# Substitutions in a nanobody designed against a reactive intermediate/imine deaminase

Target, a deaminase from unclassified Syntrophobacteraceae: MGLVSVQTQRAPAAVGPYSRAIQAGPWLFVSGQIGLQPGAADLVSADFSAQTRQVLANLGAILADSGYALTDVVAVDAFLMDLGRFAVFNEIYAAFFGDHRPARAAVEVKALPKGAQIEIKCVAYRA

Starting nanobody: EVQLVESGGGLVQAGGSLRLSCVASGINISIGGMAWYRQPPGNERDWVATIIGSGALYADSVKGRFTVSRDNAKNTLYLQMNSLEPEDTATYYCWDLRHSIWGQGTLVTVSS

A model of the two together, with the target as the first chain:
């Protein structure tokens, strides 16, 4: 069974030698998203909360265009520049996922692409 | 069944205001993300605004003029459009990120 790359106009295009998402059977592997505006090369703003919302919106668009629901997300990795922002991240994250609780890691990192303050990667499964 | 129904469009003179509504059924709009898009005549759909939790994002072309909000008791998403310009003429759609569901659209025409 072959691998399928996902295309969408509702989330930023891949900016390097990688796919926005790869579907392998029932699994969808979504590349880490930073807070880029749809169709733009720039971050939505310098504000952490705005970047977090944009990241989640980008993930949602990729999932939807791939035929996956947010409730199909099984794993989330969050990379933050400052874990002092974790409570703010957690509030926005909870508003986005509602009662759905994927397995999750959140870690502090030294740097992210384009000077982003947050990057989120996820994996979804649909039997 | 999830449904989104937009209303509130119409003809308005430049500089005027309109408030669009999107009534949802089958989902709870307070969870996940909701967005407004617009499709100008003969063009593709353009992103306008997104709301997640208590905060919103706006396209540069509408910042300061448009405000997205929700009334959770009415399960209704709103777009308040002020200082309208002819370039805002479009069919406006709401969109549900959780289920990837579009509404039917409501036409806004801004005359000079």
């Amino acid at each position: 069974m072959g691998l399928v790359s996902v295309q969408t106009q509702r989330a930023p295009a891949a900016v390097g030698p990688y796919s926005r998402a790869i579907q392998a059977g029932p699994w969808l592997f979504v590349s880490g998203q930073i807070g880029l505006q749809p169709g733009a090369a720039d971050l939505v703003s310098a504000d952490f909360s705005a970047q977090t919302r944009q990241v989640l919106a980008n993930l949602g668009a990729i999932l939807a265009d791939s035929g996956y629901a947010l409730t199909d997300v099984v794993a989330v990795d969050a990379f933050l520049m400052d874990l002092g922002r974790f409570a703010v991240f957690n509030e926005i994250y909870a508003a986005f996922f509602g009662d759905h609780r994927p397995a999750r890691a959140a870690v502090e990192v030294k740097a992210l692409p384009k000077g982003a303050q947050i990057e989120i990667k996820c994996v979804a499964y649909r039997a | 069944e999830v449904q989104l129904v937009e209303s509130g469009g119409g003809l308005v003179q430049a500089g005027g205001s309109l408030r669009l509504s999107c009534v949802a059924s089958g989902i709870n709009i307070s969870i996940g993300g909701m967005a407004w898009y617009r499709q100008p005549p003969g063009n593709e759909r353009d992103w306008v605004a997104t709301i997640i939790g208590s905060g919103a994002l706006y396209a540069d072309s509408v910042k300061g003029r448009f405000t997205v909000s929700r009334d959770n008791a009415k399960n209704t998403l709103y777009l308040q459009m002020n200082s309208l310009e002819p370039e805002d003429t479009a069919t406006y759609y709401c969109w549900d990120l959780r289920h990837s569901i579009w509404g039917q659209g409501t036409l806004v025409t801004v005359s000079s």

The site comprised a helical face of the target, bearing Arg53, Gln54, Ala57, Ala95 and Phe96, and nearby loops carrying Arg10, Gln37 and Val44. All structures and effects on binding described here were predicted by computation, not measured. Residues are numbered sequentially along each chain, without an antibody numbering scheme.

## Round 1: I52T and L97Y

Together, I52T and L97Y were predicted to weaken binding greatly. The binder's Ile52, in CDR2, had rested against target Arg53, Ala57 and Phe96, and its Leu97, in CDR3, against target Ala57. The variant could not be placed reliably. Both substitutions brought hydroxyl groups to a largely nonpolar patch, but their effects could not be separated.

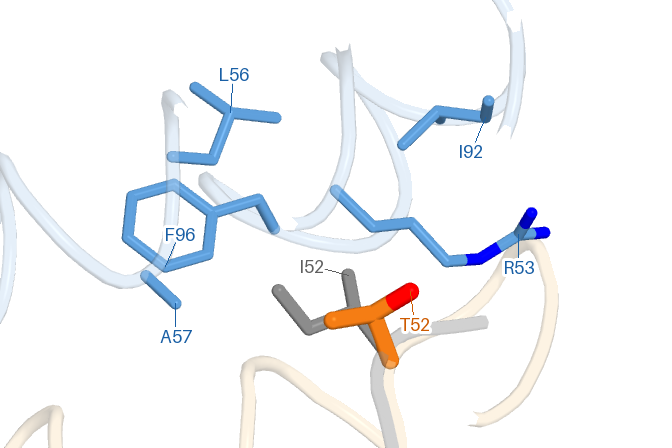
I52T laid onto the earlier pose near target Arg53, Ala57 and Phe96, with the old side chain gray, the new one orange and target residues blue. The close-ups each come from a single predicted structure, whose polar contacts are dashed; a bond that most other predictions lack is treated as absent in the text.

## Round 2: L97F

L97F came out ahead in the prediction and was carried forward. Leucine had reached only target Ala57, whereas phenylalanine also met Gly60 and Phe96. The ring probably covered the flat surface left by small helix residues, outweighing the loosening of binder Trp95 from target Ala61 and binder Ser100 from target Ala64.

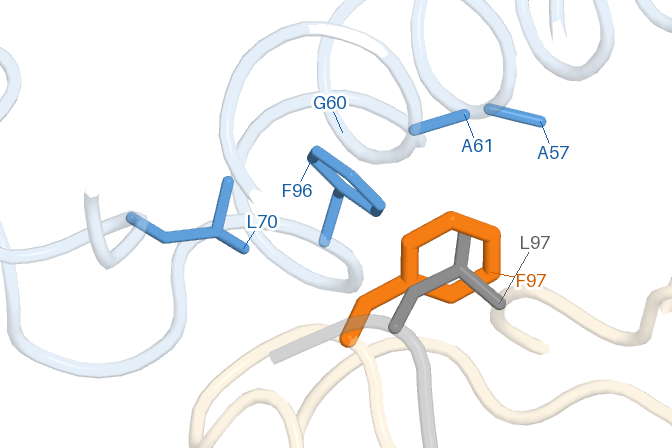
L97F with target Ala57, Gly60 and Phe96.

## Round 3: S54G

Predicted binding was essentially unchanged by S54G, which was not kept. Serine and glycine at this CDR2 position both only grazed target Arg53, suggesting that the hydroxyl contributed little.

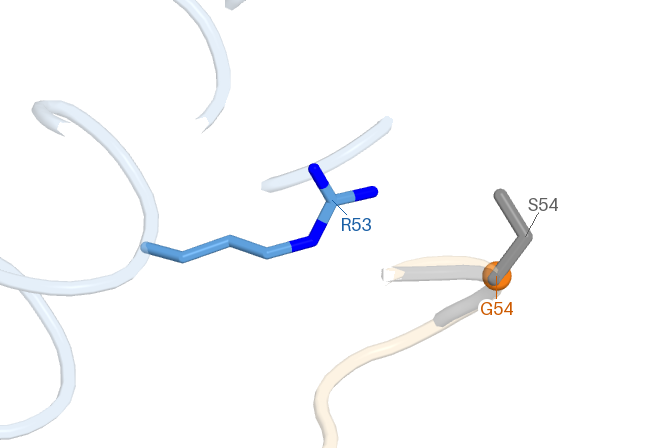
S54G beside target Arg53.

## Round 4: A59I and S100K

The combination of A59I and S100K fell far behind in the prediction. Binder Ala59, in CDR2, had lightly brushed target Gln37, while Ser100, in CDR3, had skimmed target Ala64, Tyr68 and Ala69. Either larger side chain might have crowded the interface, but the modelled complex was too uncertain to tell.

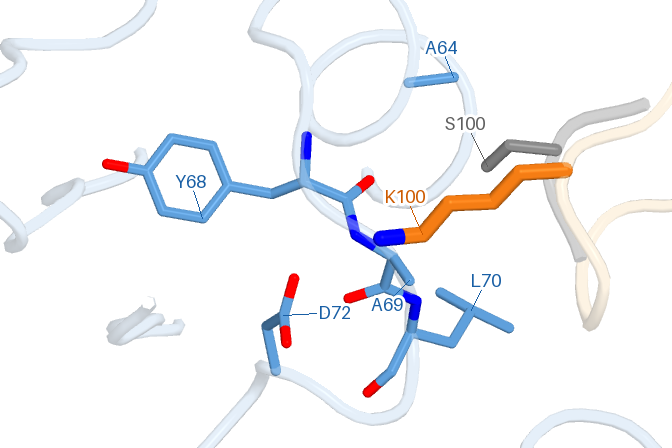
S100K superposed on the earlier pose near target Ala64, Tyr68 and Ala69.

## Round 5: Y58D

Y58D left predicted binding about level and was not adopted. This CDR2 residue hydrogen-bonded to target Gln37 through its backbone both before and after, which may explain the tolerance of so different a side chain.

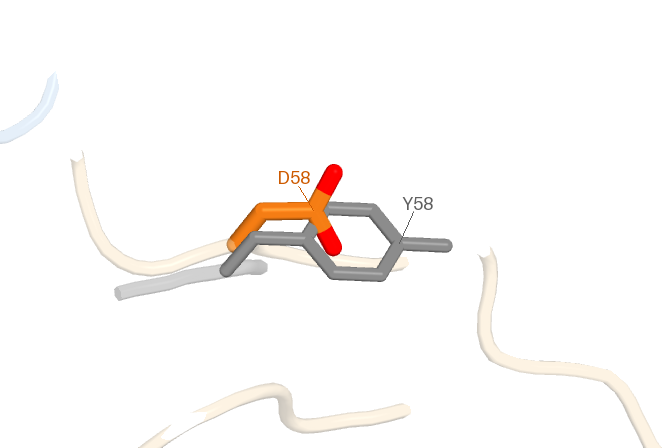
Y58D, with no target residue close enough to be drawn.

## Round 6: G53M and L57M

With G53M and L57M, both in CDR2, predicted binding was sharply reduced. Binder Gly53 had been in faint contact with target Ala95, and binder Leu57 had lain against target Ala50, Arg53 and Gln54. No dependable arrangement emerged for the variant. Replacing glycine may have cost the loop space or flexibility, although neither methionine was tested alone.

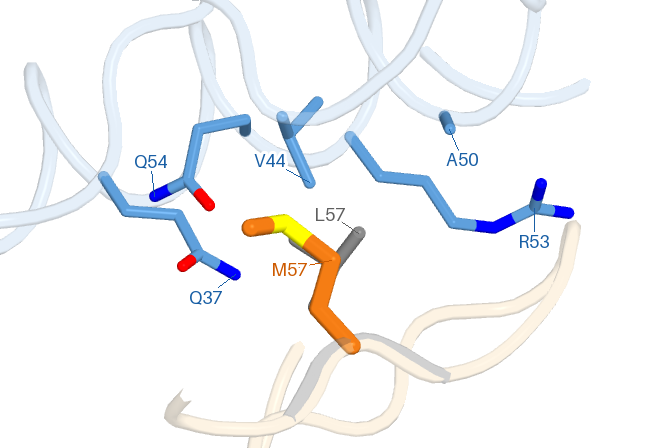
L57M laid onto the earlier pose near target Ala50, Arg53 and Gln54.

## Round 7: S54Y

S54Y made no appreciable difference to predicted binding, so serine stayed. Despite its size, tyrosine kept only the same marginal contact with target Arg53.

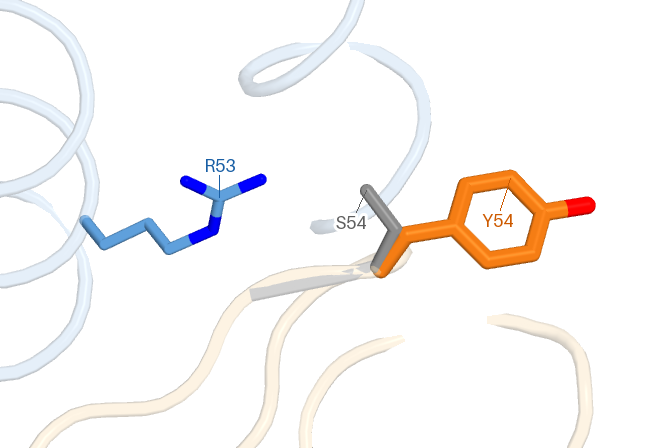
S54Y beside target Arg53.

## Round 8: I52F

I52F was predicted to weaken binding severely. In the best design so far, Ile52 nestled among target Arg53, Ala95 and Phe96, with a backbone hydrogen bond to that arginine. With phenylalanine, the nanobody's position became uncertain. Because the side chain remained hydrophobic, size or shape was the likelier problem.

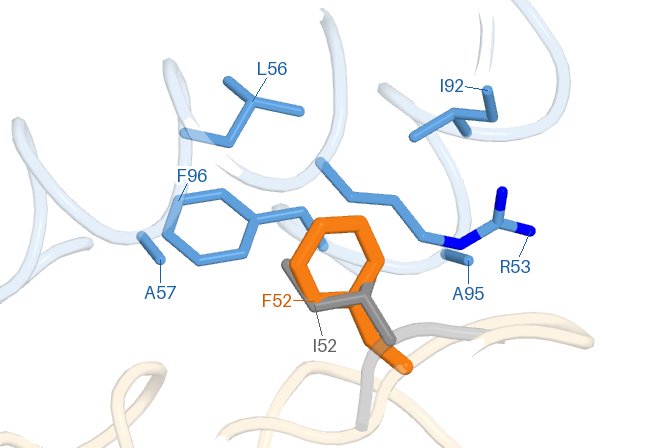
I52F with target Arg53, Ala95 and Phe96.

## Round 9: I31A and I52V

The pair I31A and I52V came out behind in the prediction. In CDR1, Ile31 had brushed target Ala95 and Gly98, while alanine brushed only Ala95. Binder Val52 retained isoleucine's partners and backbone hydrogen bond. The smaller side chains may have buried less surface, but the loss could not be assigned to either.

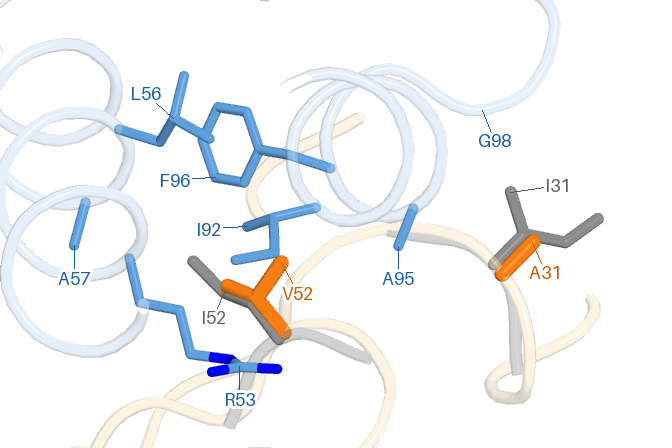
I52V and I31A with target Arg53, Ala95, Phe96 and Gly98.

## Round 10: S100F

S100F greatly reduced predicted binding. Where the binder's serine had only skirted the target, phenylalanine pressed against Ala64, Gly67, Tyr68 and Ala69. These closer contacts did not explain the loss, although the lysine-containing variant of round 4 was also consistent with a poor tolerance of bulk here.

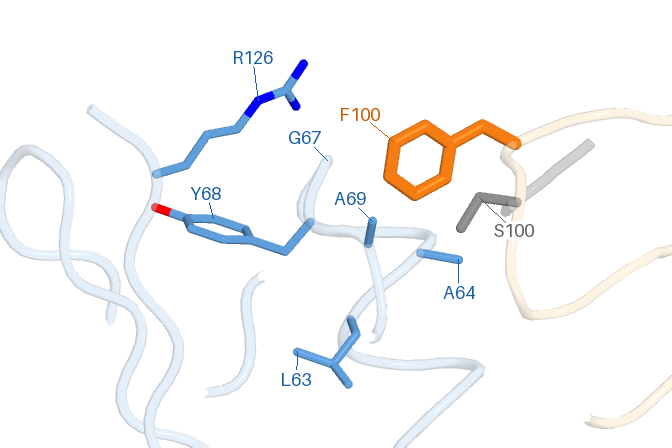
S100F with target Ala64, Gly67, Tyr68 and Ala69.

## Round 11: S54W

Predicted binding was reduced by S54W. Tryptophan kept serine's slight contact with target Arg53 and added an equally slight one with target Glu91. Glycine and tyrosine had both been tolerated, and the contacts gave no clear reason why tryptophan was not.

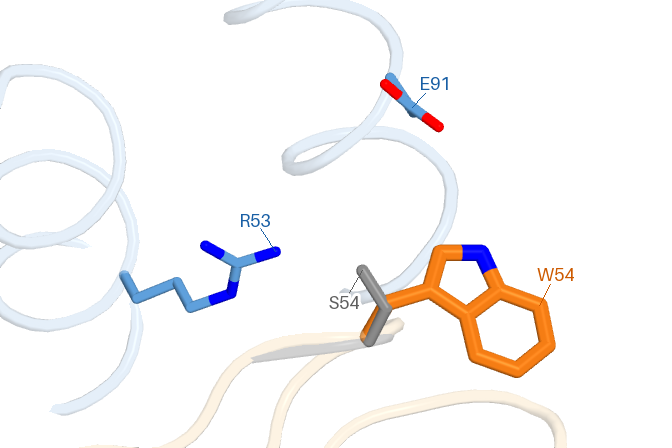
S54W with target Arg53 and Glu91.

## Round 12: T50N and L57E

T50N and L57E together were predicted to strengthen binding greatly, giving a new best design so far. In CDR2, Thr50 had scarcely reached target Ala57, whereas Asn50 hydrogen-bonded to target Gln54. Binder Leu57 had lain against target Ala50, Arg53 and Gln54. Its replacement, Glu57, lay against Val44, Ala50 and Arg53 and formed a salt bridge with the arginine.

In the binder's framework, Trp47 gained contact with target Gln54 and Asp60 a hydrogen bond to target Gln37, while CDR2's Ile52 lost its backbone bond to target Arg53. Matching the target's polar groups probably drove the gain, although this round could not divide the credit between the substitutions.

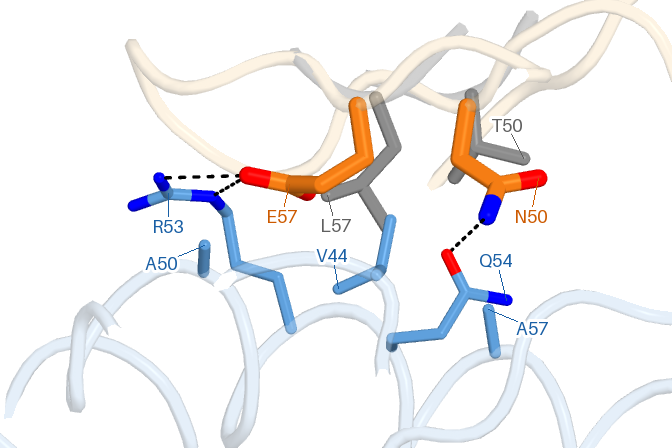
L57E and T50N with target Val44, Ala50, Arg53 and Gln54.

## Round 13: G32R

G32R came out far behind in the prediction. Gly32, in CDR1, had made a backbone-to-backbone hydrogen bond with target Ala95, but arginine found no lasting partner on the target. Such a close approach may have depended on glycine's small size or flexibility.

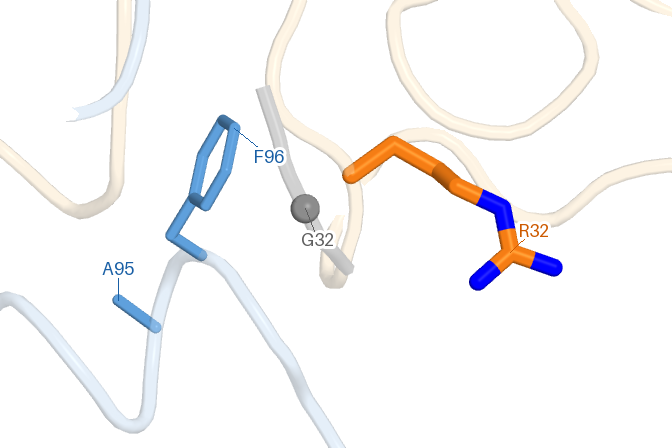
G32R near target Ala95 and Phe96.

## Round 14: G55N

G55N was predicted to weaken binding. Asparagine at this CDR2 position leaned against target Arg53, which glycine had only grazed. The closer contact did not account for the loss, and the loop may simply have favored glycine.

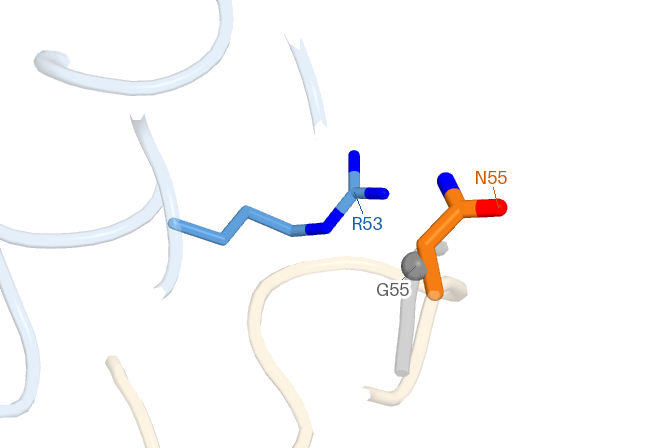
G55N beside target Arg53.

## Round 15: I31P

Predicted binding was improved by I31P, which was retained. Isoleucine had lightly brushed target Ala95 and Gly98, whereas proline sat firmly against Ala95. Binder Gly32 lost its hydrogen bond to that alanine, but binder Arg98, in CDR3, gained hydrogen bonds to the backbone of target Ala95 and Phe96. Proline's rigid ring may have set CDR1 in a shape that allowed this exchange.

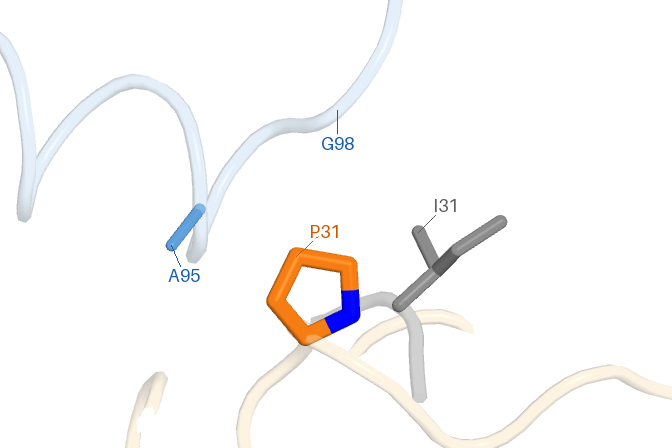
I31P with target Ala95 and Gly98.

## Round 16: G33D and Y58R

G33D combined with Y58R lowered predicted binding sharply. Gly33, in CDR1, had been marginally in contact with target Phe96, as had binder Tyr58 with target Gln37 and Val44. The variant had no trustworthy placement. A carboxylate beside the target's phenylalanine was a plausible cause, but the arginine could not be excluded.

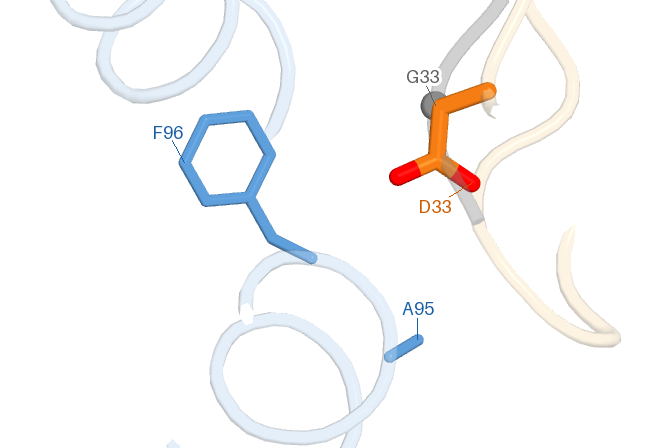
G33D near target Ala95 and Phe96.

## Round 17: E57L

The reversion E57L was predicted to weaken binding greatly. Leucine kept glutamate's contacts with target Val44, Ala50 and Arg53 and added Gln54, but could not form the salt bridge. Binder Ile52 regained its backbone bond to target Arg53, while binder Asn50 lost contact with target Ala57. With Asn50 still present, this round showed that Glu57 mattered in its own right, most likely through its charge.

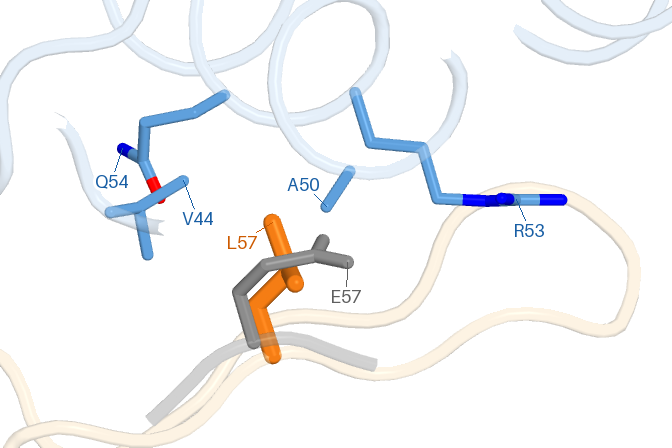
E57L with target Val44, Ala50, Arg53 and Gln54.

## Round 18: E57I

E57I also came out behind in the prediction, though less severely than leucine. Isoleucine preserved the contacts with target Val44, Ala50 and Arg53, and binder Ile52 and Gly55 gained backbone hydrogen bonds to the arginine. These apparently could not make up for the missing salt bridge.

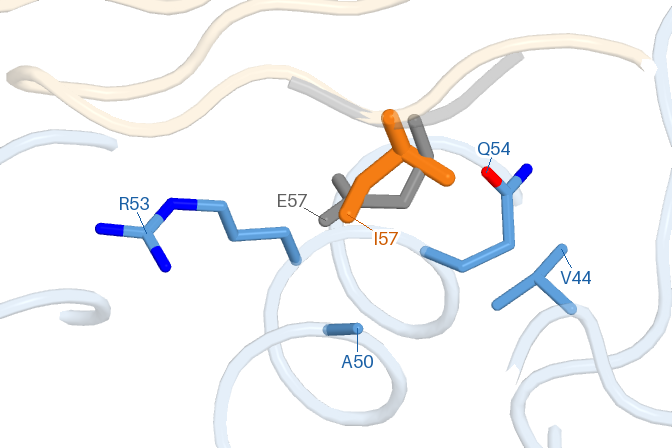
E57I with target Val44, Ala50 and Arg53.

## Round 19: A56D and W95D

Predicted binding was reduced by A56D together with W95D. In CDR2, Asp56 only grazed target Arg53, as alanine had. In CDR3, Trp95 had rested against target Arg10 and Ala64, whereas Asp95 gave up Ala64 and formed a salt bridge with Arg10.

Binder Arg98 and Ser100 gained contacts with target Leu70 and Ala64, respectively. However, Arg98 lost its hydrogen bonds to the target backbone, and binder Asn50 parted from target Ala57. These losses may have outweighed the new charge pair, although neither substitution was tested alone.

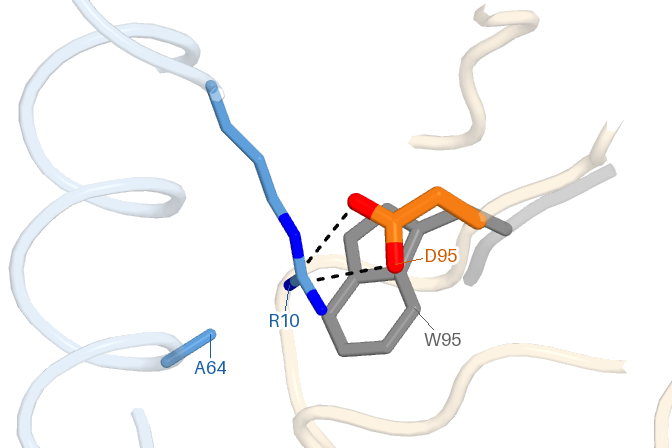
W95D with target Arg10 and Ala64.

## The final design

The best design overall was that of round 15, carrying I31P, T50N, L57E and L97F. It came out far ahead of the starting nanobody in the prediction, with a confidently modelled interface.

Final sequence: EVQLVESGGGLVQAGGSLRLSCVASGINISPGGMAWYRQPPGNERDWVANIIGSGAEYADSVKGRFTVSRDNAKNTLYLQMNSLEPEDTATYYCWDFRHSIWGQGTLVTVSS

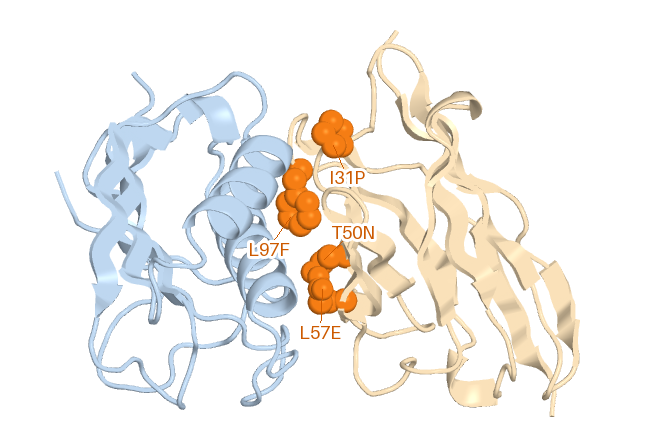
The final complex, with the target pale blue, the binder pale orange and side chains that differ from the start shown as orange spheres.

## What the target wants from a binder

The predictions favored polar partners for the target's Arg53 and Gln54: glutamate at binder position 57 for the salt bridge, accompanied by hydrogen-bonding Asn50. Over the nonpolar patch around target Ala57, Gly60, Ala95 and Phe96, they favored the binder's aromatic Phe97, branched Ile52 and compact Pro31, with Arg98 bonding to the target backbone. Binder Tyr37, Trp95 and Trp102 lay against target Arg10, and binder Trp47 and Asp60 engaged target Gln37, although none of these was varied alone.

On the binder, the predictions argued against leucine or isoleucine at 57, phenylalanine at 52 or 100, tryptophan at 54, and replacing Gly32 with arginine or Gly55 with asparagine. Glycine or tyrosine at 54 and aspartate at 58 were tolerated without benefit. Extra contact, or even a new salt bridge, did not by itself ensure better predicted binding.